# Substitutions in an antibody Fv against a VRR-NUC domain-containing protein

The binder covered a largely helical surface of a VRR-NUC domain-containing protein from unclassified Spirochaetota. One helix offered a partly hydrophobic patch, neighbouring strands displayed basic side chains, and another helix carried acidic and small polar residues. All structures and outcomes described here were computed, and no affinity was measured.

Target sequence: MTPEGKVKKRVKDLLSEYGADMYSHWPVINGMGAPSLDMIGCFKGRFIAVETKAGTKTFTERQKITAERIMSAGGKVILVNDVSGFDDLKEWLESVNSQGNEKHSPPSKESK

Starting antibody Fv: VH: QVQLLESGAVLARPGTSVKISCKASGFTLSSYSMHWVKQRPGQGLEWIGGNIRMFDKIMYDPKFQGRVTITADTSTSTVFMELSSLRSEDTAVYYCARERHSSLYYWGQGTLVTVSS VL: DIQMTQSPSSLSASVGDRVTITCKASQDIYGELSWYQQKPEKAPKSLIYYASSLADGVPSRFSGSGSGTDYTLTISSLQPEDFATYYCLQNLAYPLTFGGGTKVEIK

In silico complex, binder last:
């Protein structure tokens, strides 16, 4: 397993703990699809994207542009590598999960 | 334990520059976003800018761009903020902070910069 | 830029009172909001992150709630040590922006 593959497995294992509440997709970049990070998904109505890197690596220049576009659209973006980011992801998931008890119906009345 | 220790108070004249420091301990500096916040006497908090980890980029509030320079020295685990062409409205306390949970979670004690005419 | 409108700008309350402070964002910020307490001549202290999660060491009388554009900090039973100014901060978009602050005075 590659060093980045170990980080990916750690993230996949964490996301799997949330069952059907966490829709995740790990795009395969073989074609003409839109730019993406390693994982895109939806957790309790919030778009999330996760990039995984080995060591201390961060976004490539292309990934920075993608991340900024996702954030501007209201998505959550988290970078996970070997030294940081995993706890941010874990704590964000825990926080959003605990908030879910307050949202028993899909919000349909977002006025703006 | 995460600690942020800022440099001492500065008394400066208008038109000069000041460089203040924030020494980090208990974490690897390059692995976390570090921010600077301004507070004028009796006023609220204003974000100046930060070294954003996931973008590997220093970002500034446009209000401060051009006069503020944020730098870091990973070998000494220290971040710096330099403010040039000082004016009286630059009299303020300047805080450094480390991000966690998309919040400014750990704070330095603040550095008072006084610009006297 | 996302504007954060915090209200009230100040309030006075008695020990034991329930106090609420609000922040309204100029657009949906999806719970990317934090609350801070600042006592005179001290650095701000983190209270709440992700709109509702308590920071380490914060007493359970503090709570945060809200979604979309409207967020609330509540102190369920005000204590003398809660005399401070409170700020919200959004971290959805750069630049990061604070609310104007709420000064809480104990009668």
């Amino acid at each position: 397993m590659t060093p980045e593959g170990k980080v990916k497995k750690r993230v996949k294992d964490l996301l799997s703990e949330y069952g059907a509440d966490m829709y995740s997709h790990w795009p395969v970049i073989n074609g003409m699809g839109a730019p993406s990070l390693d994982m895109i998904g939806c957790f309790k109505g919030r778009f999330i994207a996760v990039e995984t890197k080995a060591g201390t690596k961060t976004f490539t220049e292309r990934q920075k542009i993608t991340a900024e576009r996702i954030m501007s659209a209201g998505g959550k973006v988290i970078l996970v590598n070997d030294v940081s980011g995993f706890d941010d992801l874990k704590e964000w998931l825990e926080s959003v999960n605990s908030q879910g008890n307050e949202k028993h119906s899909p919000p349909s009345k977002e006025s703006k | 334990q995460v600690q942020l220790l800022e440099s001492g108070a500065v008394l400066a004249r208008p038109g000069t520059s000041v460089k203040i420091s924030c020494k980090a301990s208990g974490f690897t500096l390059s692995s976390y976003s570090m921010h600077w916040v301004k507070q004028r006497p009796g006023q609220g908090l204003e974000w100046i800018g930060g070294n954003i980890r996931m973008f590997d980029k220093i970002m500034y509030d446009p209000k401060f761009q051009g006069r503020v320079t944020i730098t870091a020295d990973t070998s000494t685990s220290t971040v710096f903020m330099e403010l040039s062409s000082l004016r009286s409205e630059d009299t303020a306390v300047y805080y450094c902070a480390r991000e966690r949970h998309s919040s400014l979670y750990y704070w330095g004690q603040g550095t008072l910069v006084t610009v006297s005419s | 830029d996302i504007q954060m409108t915090q209200s009230p700008s100040s309030l006075s309350a008695s020990v034991g009172d329930r106090v609420t402070i609000t922040c309204k964002a100029s657009q949906d910020i999806y719970g990317e909001l934090s609350w801070y307490q600042q006592k005179p001549e001290k650095a701000p202290k983190s209270l709440i992150y992700y709109a509702s999660s308590l920071a380490d060491g914060v007493p359970s009388r503090f709570s945060g709630s809200g979604s979309g554009t409207d967020y609330t900090l509540t102190i369920s039973s005000l204590q003398p040590e809660d005399f401070a100014t409170y700020y919200c901060l959004q971290n959805l978009a750069y630049p990061l922006t604070f609310g104007g602050g709420t000064k809480v005075e104990i009668k």

Binder residues carry the prefix H: or L: for the heavy or light chain, and target residues have no prefix. Numbering runs sequentially along each chain.

In the starting model, H:M54 and H:F55 lay against the patch around F59 and M71. CDR-H3 reached K76 and E91, L:E32 paired with R46 and K76, and CDR-L2 followed the helix bearing W92, S95 and Q99. Each design was made from, and compared with, the best design so far, called the incumbent.

Design 1. H:F55W enlarged a CDR-H2 ring that rested against F59, K64, A67, E68 and M71. Predicted binding was reduced, and the starting design remained the incumbent. Tryptophan kept these partners except F59. Elsewhere, H:R100 and H:H101 lost their polar bonds to E91 and L:Y50 lost its hydrogen bond to K76, while H:H101 bonded to D88. The larger ring may have fitted the patch less well and shifted the binder.

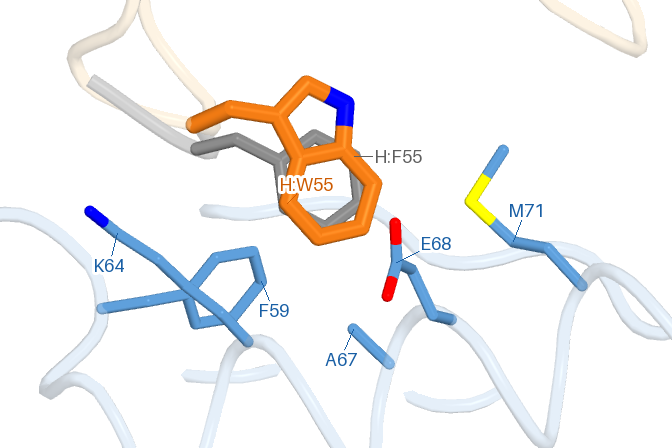
H:F55W beside F59, K64, A67, E68 and M71, with the old side chain in gray, the new one in orange and target residues in blue. Here and below, any dashes link polar atoms that lie close in one sampled model; a bond that most other predictions lack is treated as absent in the text.

Design 2. H:R53Q removed the charge from a CDR-H2 residue that hydrogen-bonded to S84 and the backbone of L79. Predicted binding was essentially unchanged, and the substitution was not adopted. Glutamine only grazed the target, suggesting that the arginine's bonds were dispensable or were offset by new ones, such as that between L:Y49 and E91. The bonds to E91 and K76 lost in design 1 were lost here too, so they probably did not explain that earlier result alone.

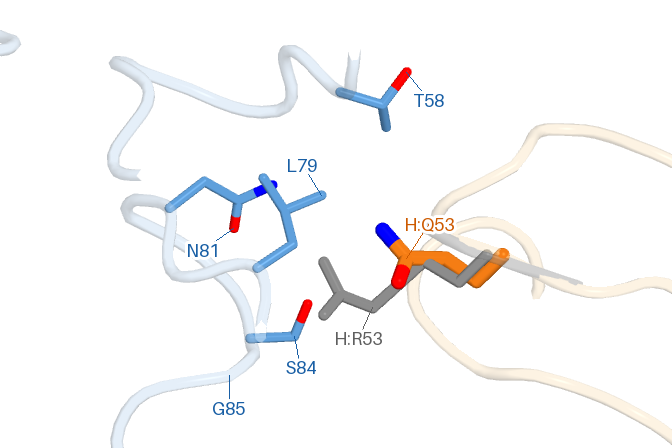
H:R53Q with target residues T58, L79, N81 and S84.

Design 3. In CDR-L2, L:S52N replaced a serine that hydrogen-bonded to Q99. The substitution was predicted to be severely damaging, and the incumbent stood. The complex could not be modelled reliably, which left no contacts to explain the result.

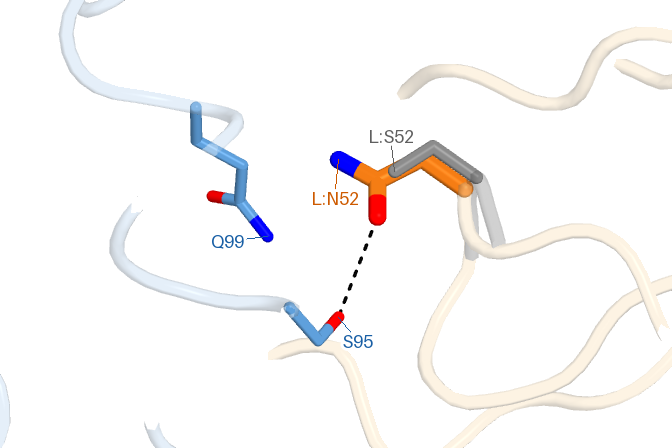
L:S52N with target residues S95 and Q99.

Design 4. L:S53R put a long, basic side chain in place of the adjacent serine, which hydrogen-bonded to S95. Predicted binding was improved, and this design became the incumbent. The arginine lay against S95 and formed a salt bridge with E91. H:R100 and H:H101 gave up their polar bonds to E91, the histidine engaged D87 and D88, and H:F55 lost contact with F59. The likely benefit was an added positive charge against the acidic helix, whose carboxylates were now shared between the two chains.

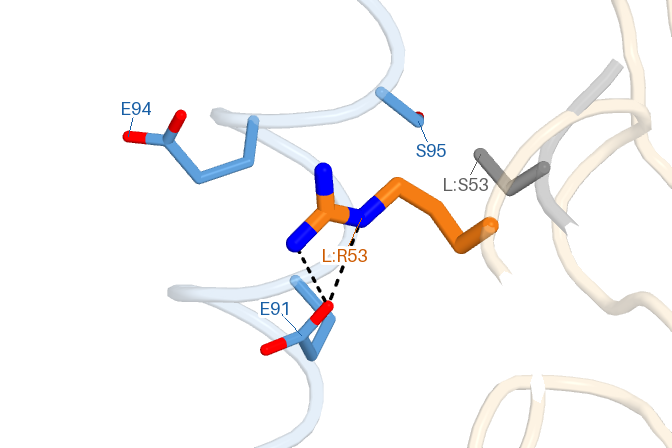
L:S53R with target residues E91, E94 and S95.

Design 5. H:R53D reversed the charge of the heavy-chain arginine that contacted L79 and S84. This was predicted to weaken binding greatly, and arginine was retained. Aspartate made only marginal contact with T58. Since glutamine had shed the same bonds without evident cost, albeit in an earlier background, the negative charge was the more probable cause, perhaps through repulsion from the target's acidic residues.

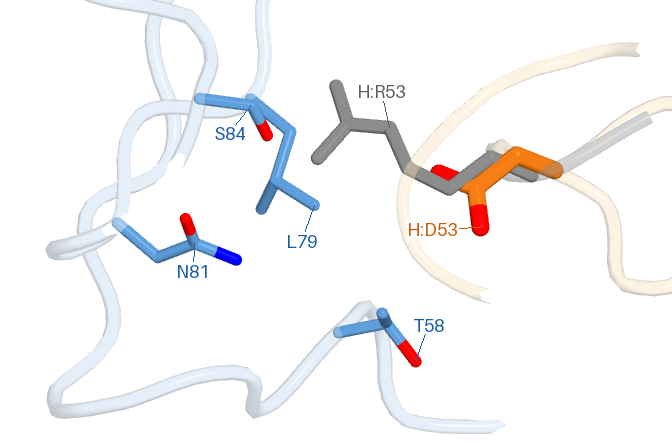
H:R53D with target residues T58, L79, N81 and S84.

Design 6. H:S102A removed the hydroxyl from a CDR-H3 serine that hydrogen-bonded to K76. The substitution was predicted to be damaging and was discarded. Alanine scarcely reached K76 or D88, and H:R53 lost its bond to S84. A methyl group cannot accept a hydrogen bond from lysine, and a new bond from L:Y50 to K76 apparently did not compensate.

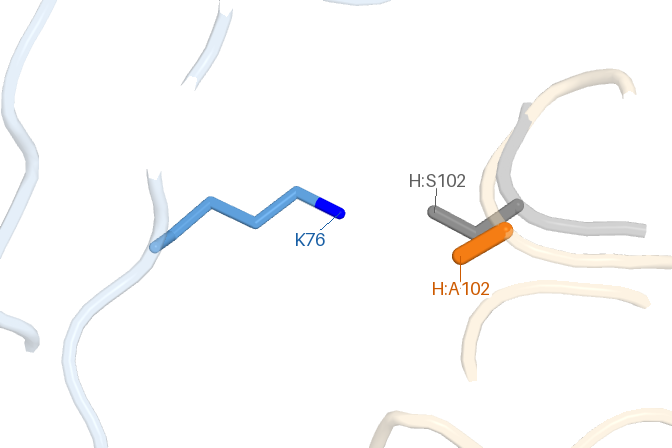
H:S102A with target residue K76.

Design 7. L:S52E introduced an acid at the CDR-L2 serine that bonded to Q99. Predicted binding was reduced, so the incumbent was kept. Glutamate hydrogen-bonded to S95 and S98 instead. Those bonds may not have repaid the cost of partly desolvating a carboxylate near a helix that already carried E91 and E94.

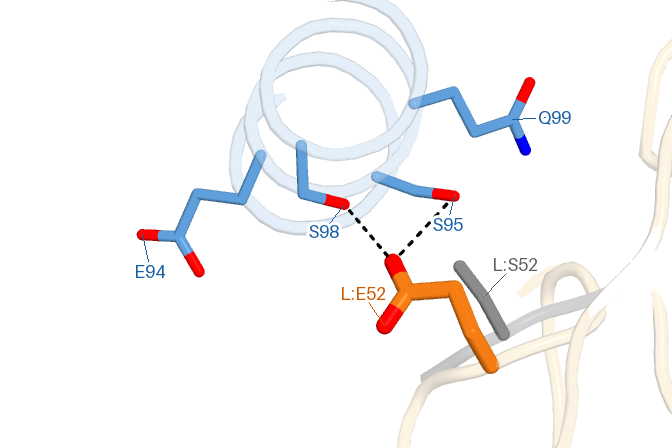
L:S52E with target residues E94, S95, S98 and Q99.

Design 8. In CDR-H1, H:S31A altered a residue whose backbone hydrogen-bonded to S84. The substitution was predicted to be tolerated but was not carried forward. Alanine preserved the bond and rested against V83, while L:S52 lost its bond to Q99. A contact made through the main chain presumably had little need of the serine hydroxyl.

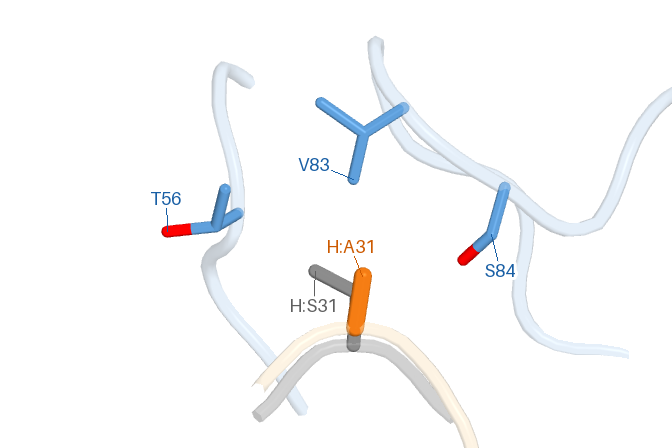
H:S31A with target residues T56, V83 and S84.

Design 9. L:S52N again replaced the serine bonded to Q99, this time with L:R53 beside it. It was predicted to strengthen binding, and the design became the incumbent. Asparagine lay against S95 and hydrogen-bonded to its backbone and side chain, as well as to S98. The backbone of L:Y50 also gained a bond to S95. Only L:S53R distinguished this design from design 3, so the effect of asparagine depended on its neighbour. The arginine's salt bridge may have held the loop where the amide could meet the helix.

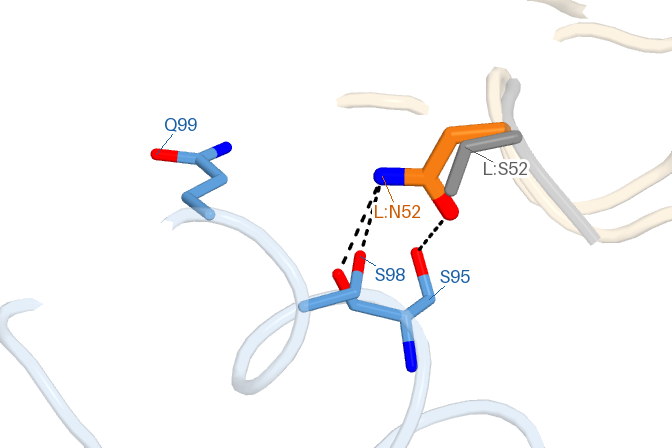
L:S52N with target residues S95, S98 and Q99.

Design 10. L:Y30F removed the hydroxyl from a CDR-L1 tyrosine that rested on G74 and bonded through its backbone to R46. With predicted binding about unchanged, tyrosine stayed. Phenylalanine kept both contacts, suggesting that the hydroxyl contributed little.

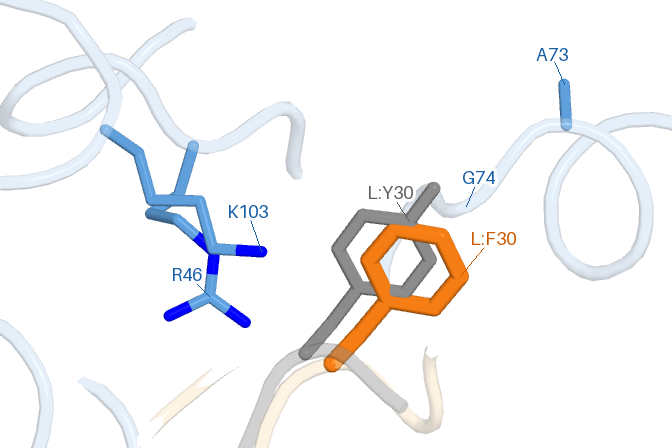
L:Y30F with target residues R46, A73 and G74.

Design 11. L:N52V exchanged the asparagine bonded to S95 and S98 for a branched, nonpolar residue. Predicted binding was reduced, and asparagine was retained. Valine touched S95 and Q99 but made no hydrogen bonds to them. L:Y50 also lost its bonds to S95 and the D88 backbone, while gaining others to K76 and the D88 side chain. Nonpolar contact seemed a poor replacement for the amide's bonds on this polar stretch of helix.

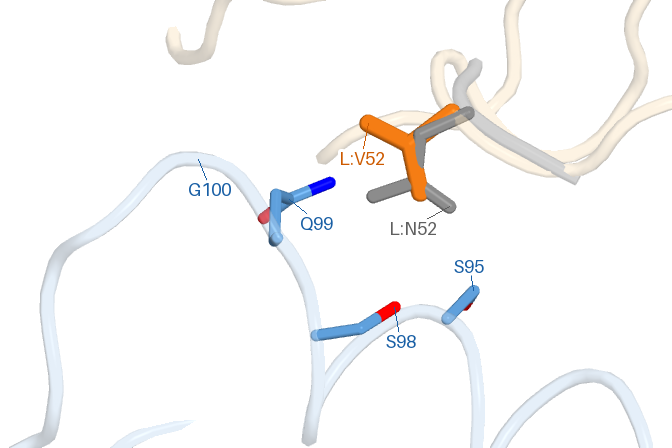
L:N52V with target residues S95, S98 and Q99.

Design 12. L:L92N placed a polar residue at a CDR-L3 position where leucine had no persistent contact with the target. The substitution was predicted to be advantageous and joined L:S53R and L:S52N in the incumbent. Asparagine made no lasting contact either, so the interface contacts did not explain the gain. An indirect effect on loop conformation was one possibility.

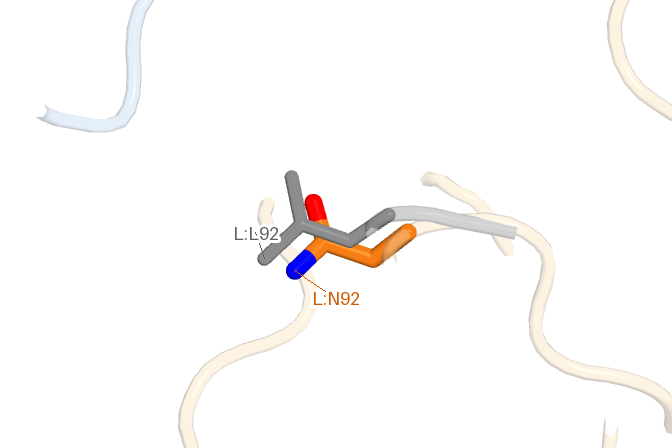
L:L92N, with no target residue near enough to be drawn.

Design 13. L:N52H put an imidazole ring in place of the asparagine, which in this incumbent bonded to the backbone and side chain of S95. This was predicted to weaken binding and was not kept. Histidine retained the bond to the S95 backbone and touched Q99, but lost the bond to the S95 side chain. L:Y50 lost its bonds to S95 and the D88 backbone, and L:R53 lost contact with E94, although H:R53 regained L79 and S84. As with valine, the likely cost was disruption of the hydrogen bonds around S95.

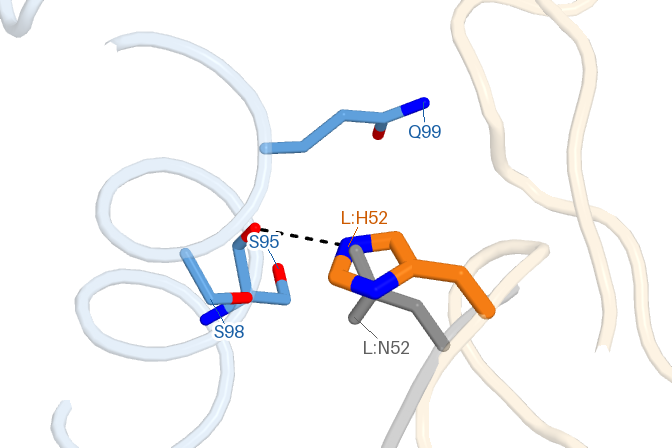
L:N52H with target residues S95, S98 and Q99.

Design 14. H:M54I introduced a branched side chain at the CDR-H2 methionine, which now lay against F59 and V77. Predicted binding was effectively unchanged, and methionine remained. Isoleucine kept F59 but not V77, H:F55 lost its contacts with K64, and L:Y50 came to rest against K76. Either hydrophobic residue appeared adequate to cover F59.

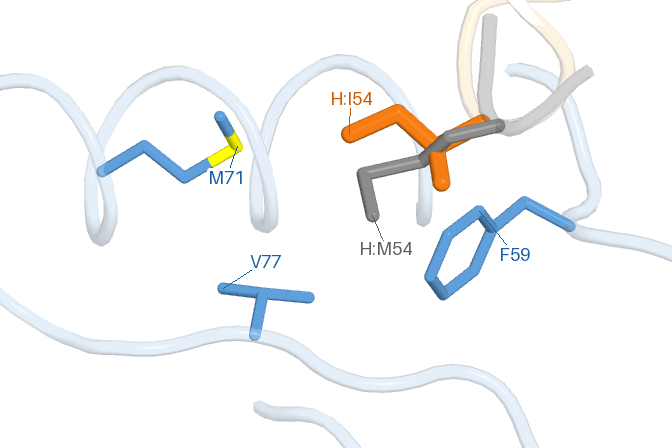
H:M54I with target residues F59, M71 and V77.

Design 15. H:S102N replaced the serine bonded to K76 with a larger polar residue. Predicted binding was reduced, leaving the incumbent in place. Asparagine only brushed K76 and formed no hydrogen bond with it. Polarity alone seemed insufficient, probably because the longer side chain could not place its oxygen where the serine hydroxyl had been.

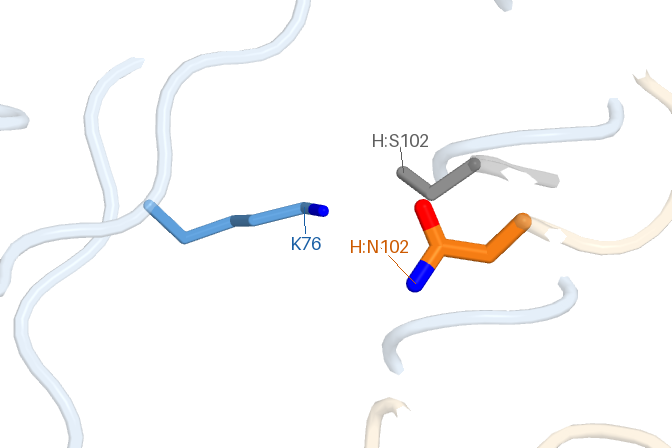
H:S102N with target residue K76.

Design 16. H:S102L put a bulky hydrophobic residue at the same serine, the partner of K76. Predicted binding was sharply reduced, and the substitution was dropped. No dependable model of the complex emerged, so its contacts could not be assessed. Taken with alanine and asparagine, the result suggested that losing the hydroxyl was costly and that nonpolar bulk beside the lysine added to the cost.

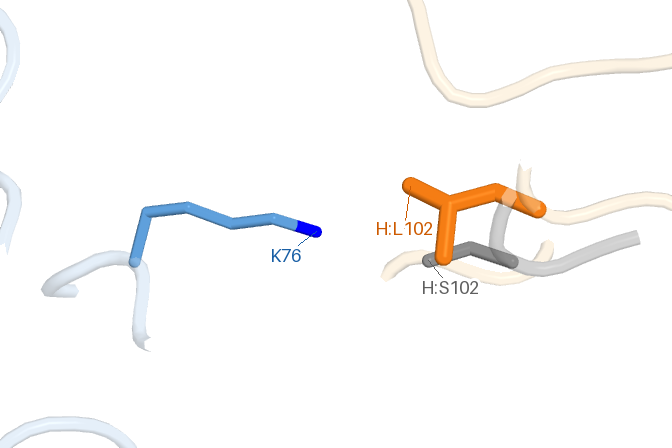
H:S102L with target residue K76.

Design 17. H:R100S shortened a CDR-H3 arginine that by now formed a salt bridge with D87. The substitution was predicted to be damaging, and arginine was kept. Serine made only glancing contact with D88, and L:Y50 lost its bond to the D88 backbone. L:R53 gained a salt bridge with E94, but this apparently did not make up for the missing positive charge opposite D87.

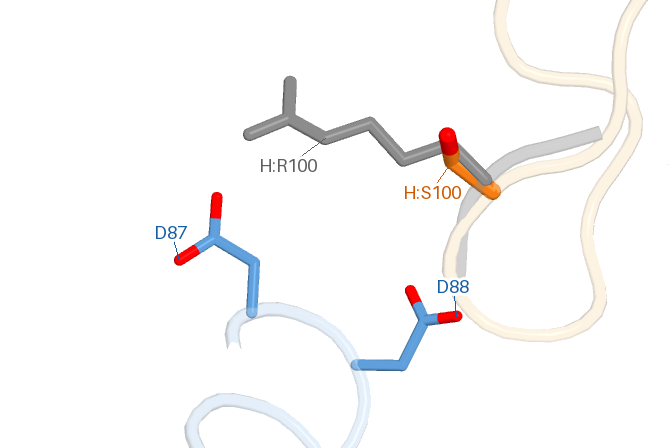
H:R100S with target residues D87 and D88.

The best design overall was design 12, which carried L:S52N, L:S53R and L:L92N. Its predicted binding was greatly improved over the start, and its interface was modelled with confidence.

Final sequence: VH: QVQLLESGAVLARPGTSVKISCKASGFTLSSYSMHWVKQRPGQGLEWIGGNIRMFDKIMYDPKFQGRVTITADTSTSTVFMELSSLRSEDTAVYYCARERHSSLYYWGQGTLVTVSS VL: DIQMTQSPSSLSASVGDRVTITCKASQDIYGELSWYQQKPEKAPKSLIYYANRLADGVPSRFSGSGSGTDYTLTISSLQPEDFATYYCLQNNAYPLTFGGGTKVEIK

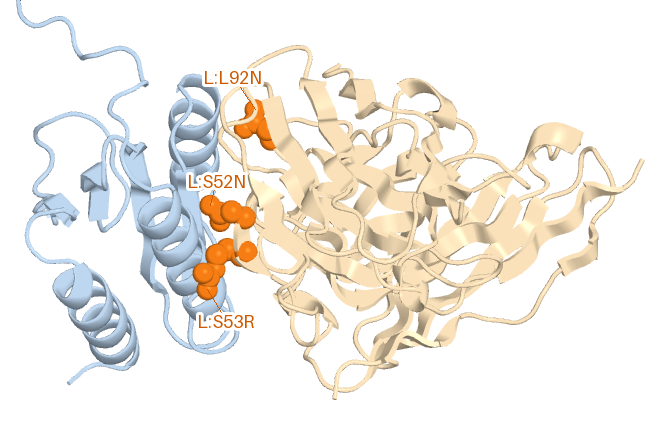
The final complex, with the target in pale blue, the binder in pale orange and the side chains that differ from the start as orange spheres.

Against this target, the predictions favoured positive charge facing the acidic helix, with H:R100 opposite D87 and L:R53 opposite E91. H:H101, L:Y49 and L:Y50 also lined that helix, although they were not varied. At L:52, asparagine bonding to S95 was preferred to serine, glutamate, valine or histidine, provided that L:R53 was present. Beside the original serine, it was predicted to be severely damaging. K76 was best met by the small hydroxyl side chain of H:S102, accompanied by the acidic L:E32. Asparagine was favoured over leucine at L:92, for reasons the contacts did not reveal.

On the hydrophobic patch, the predictions accepted methionine or isoleucine at H:54 and preferred phenylalanine to tryptophan at H:55. The hydroxyls of H:S31 and L:Y30 and the positive charge of H:R53 appeared dispensable. The predictions argued against acidic residues at H:53 or L:52, against shortening H:R100 to serine, and against every replacement tried for H:S102, most strongly the bulky, hydrophobic leucine.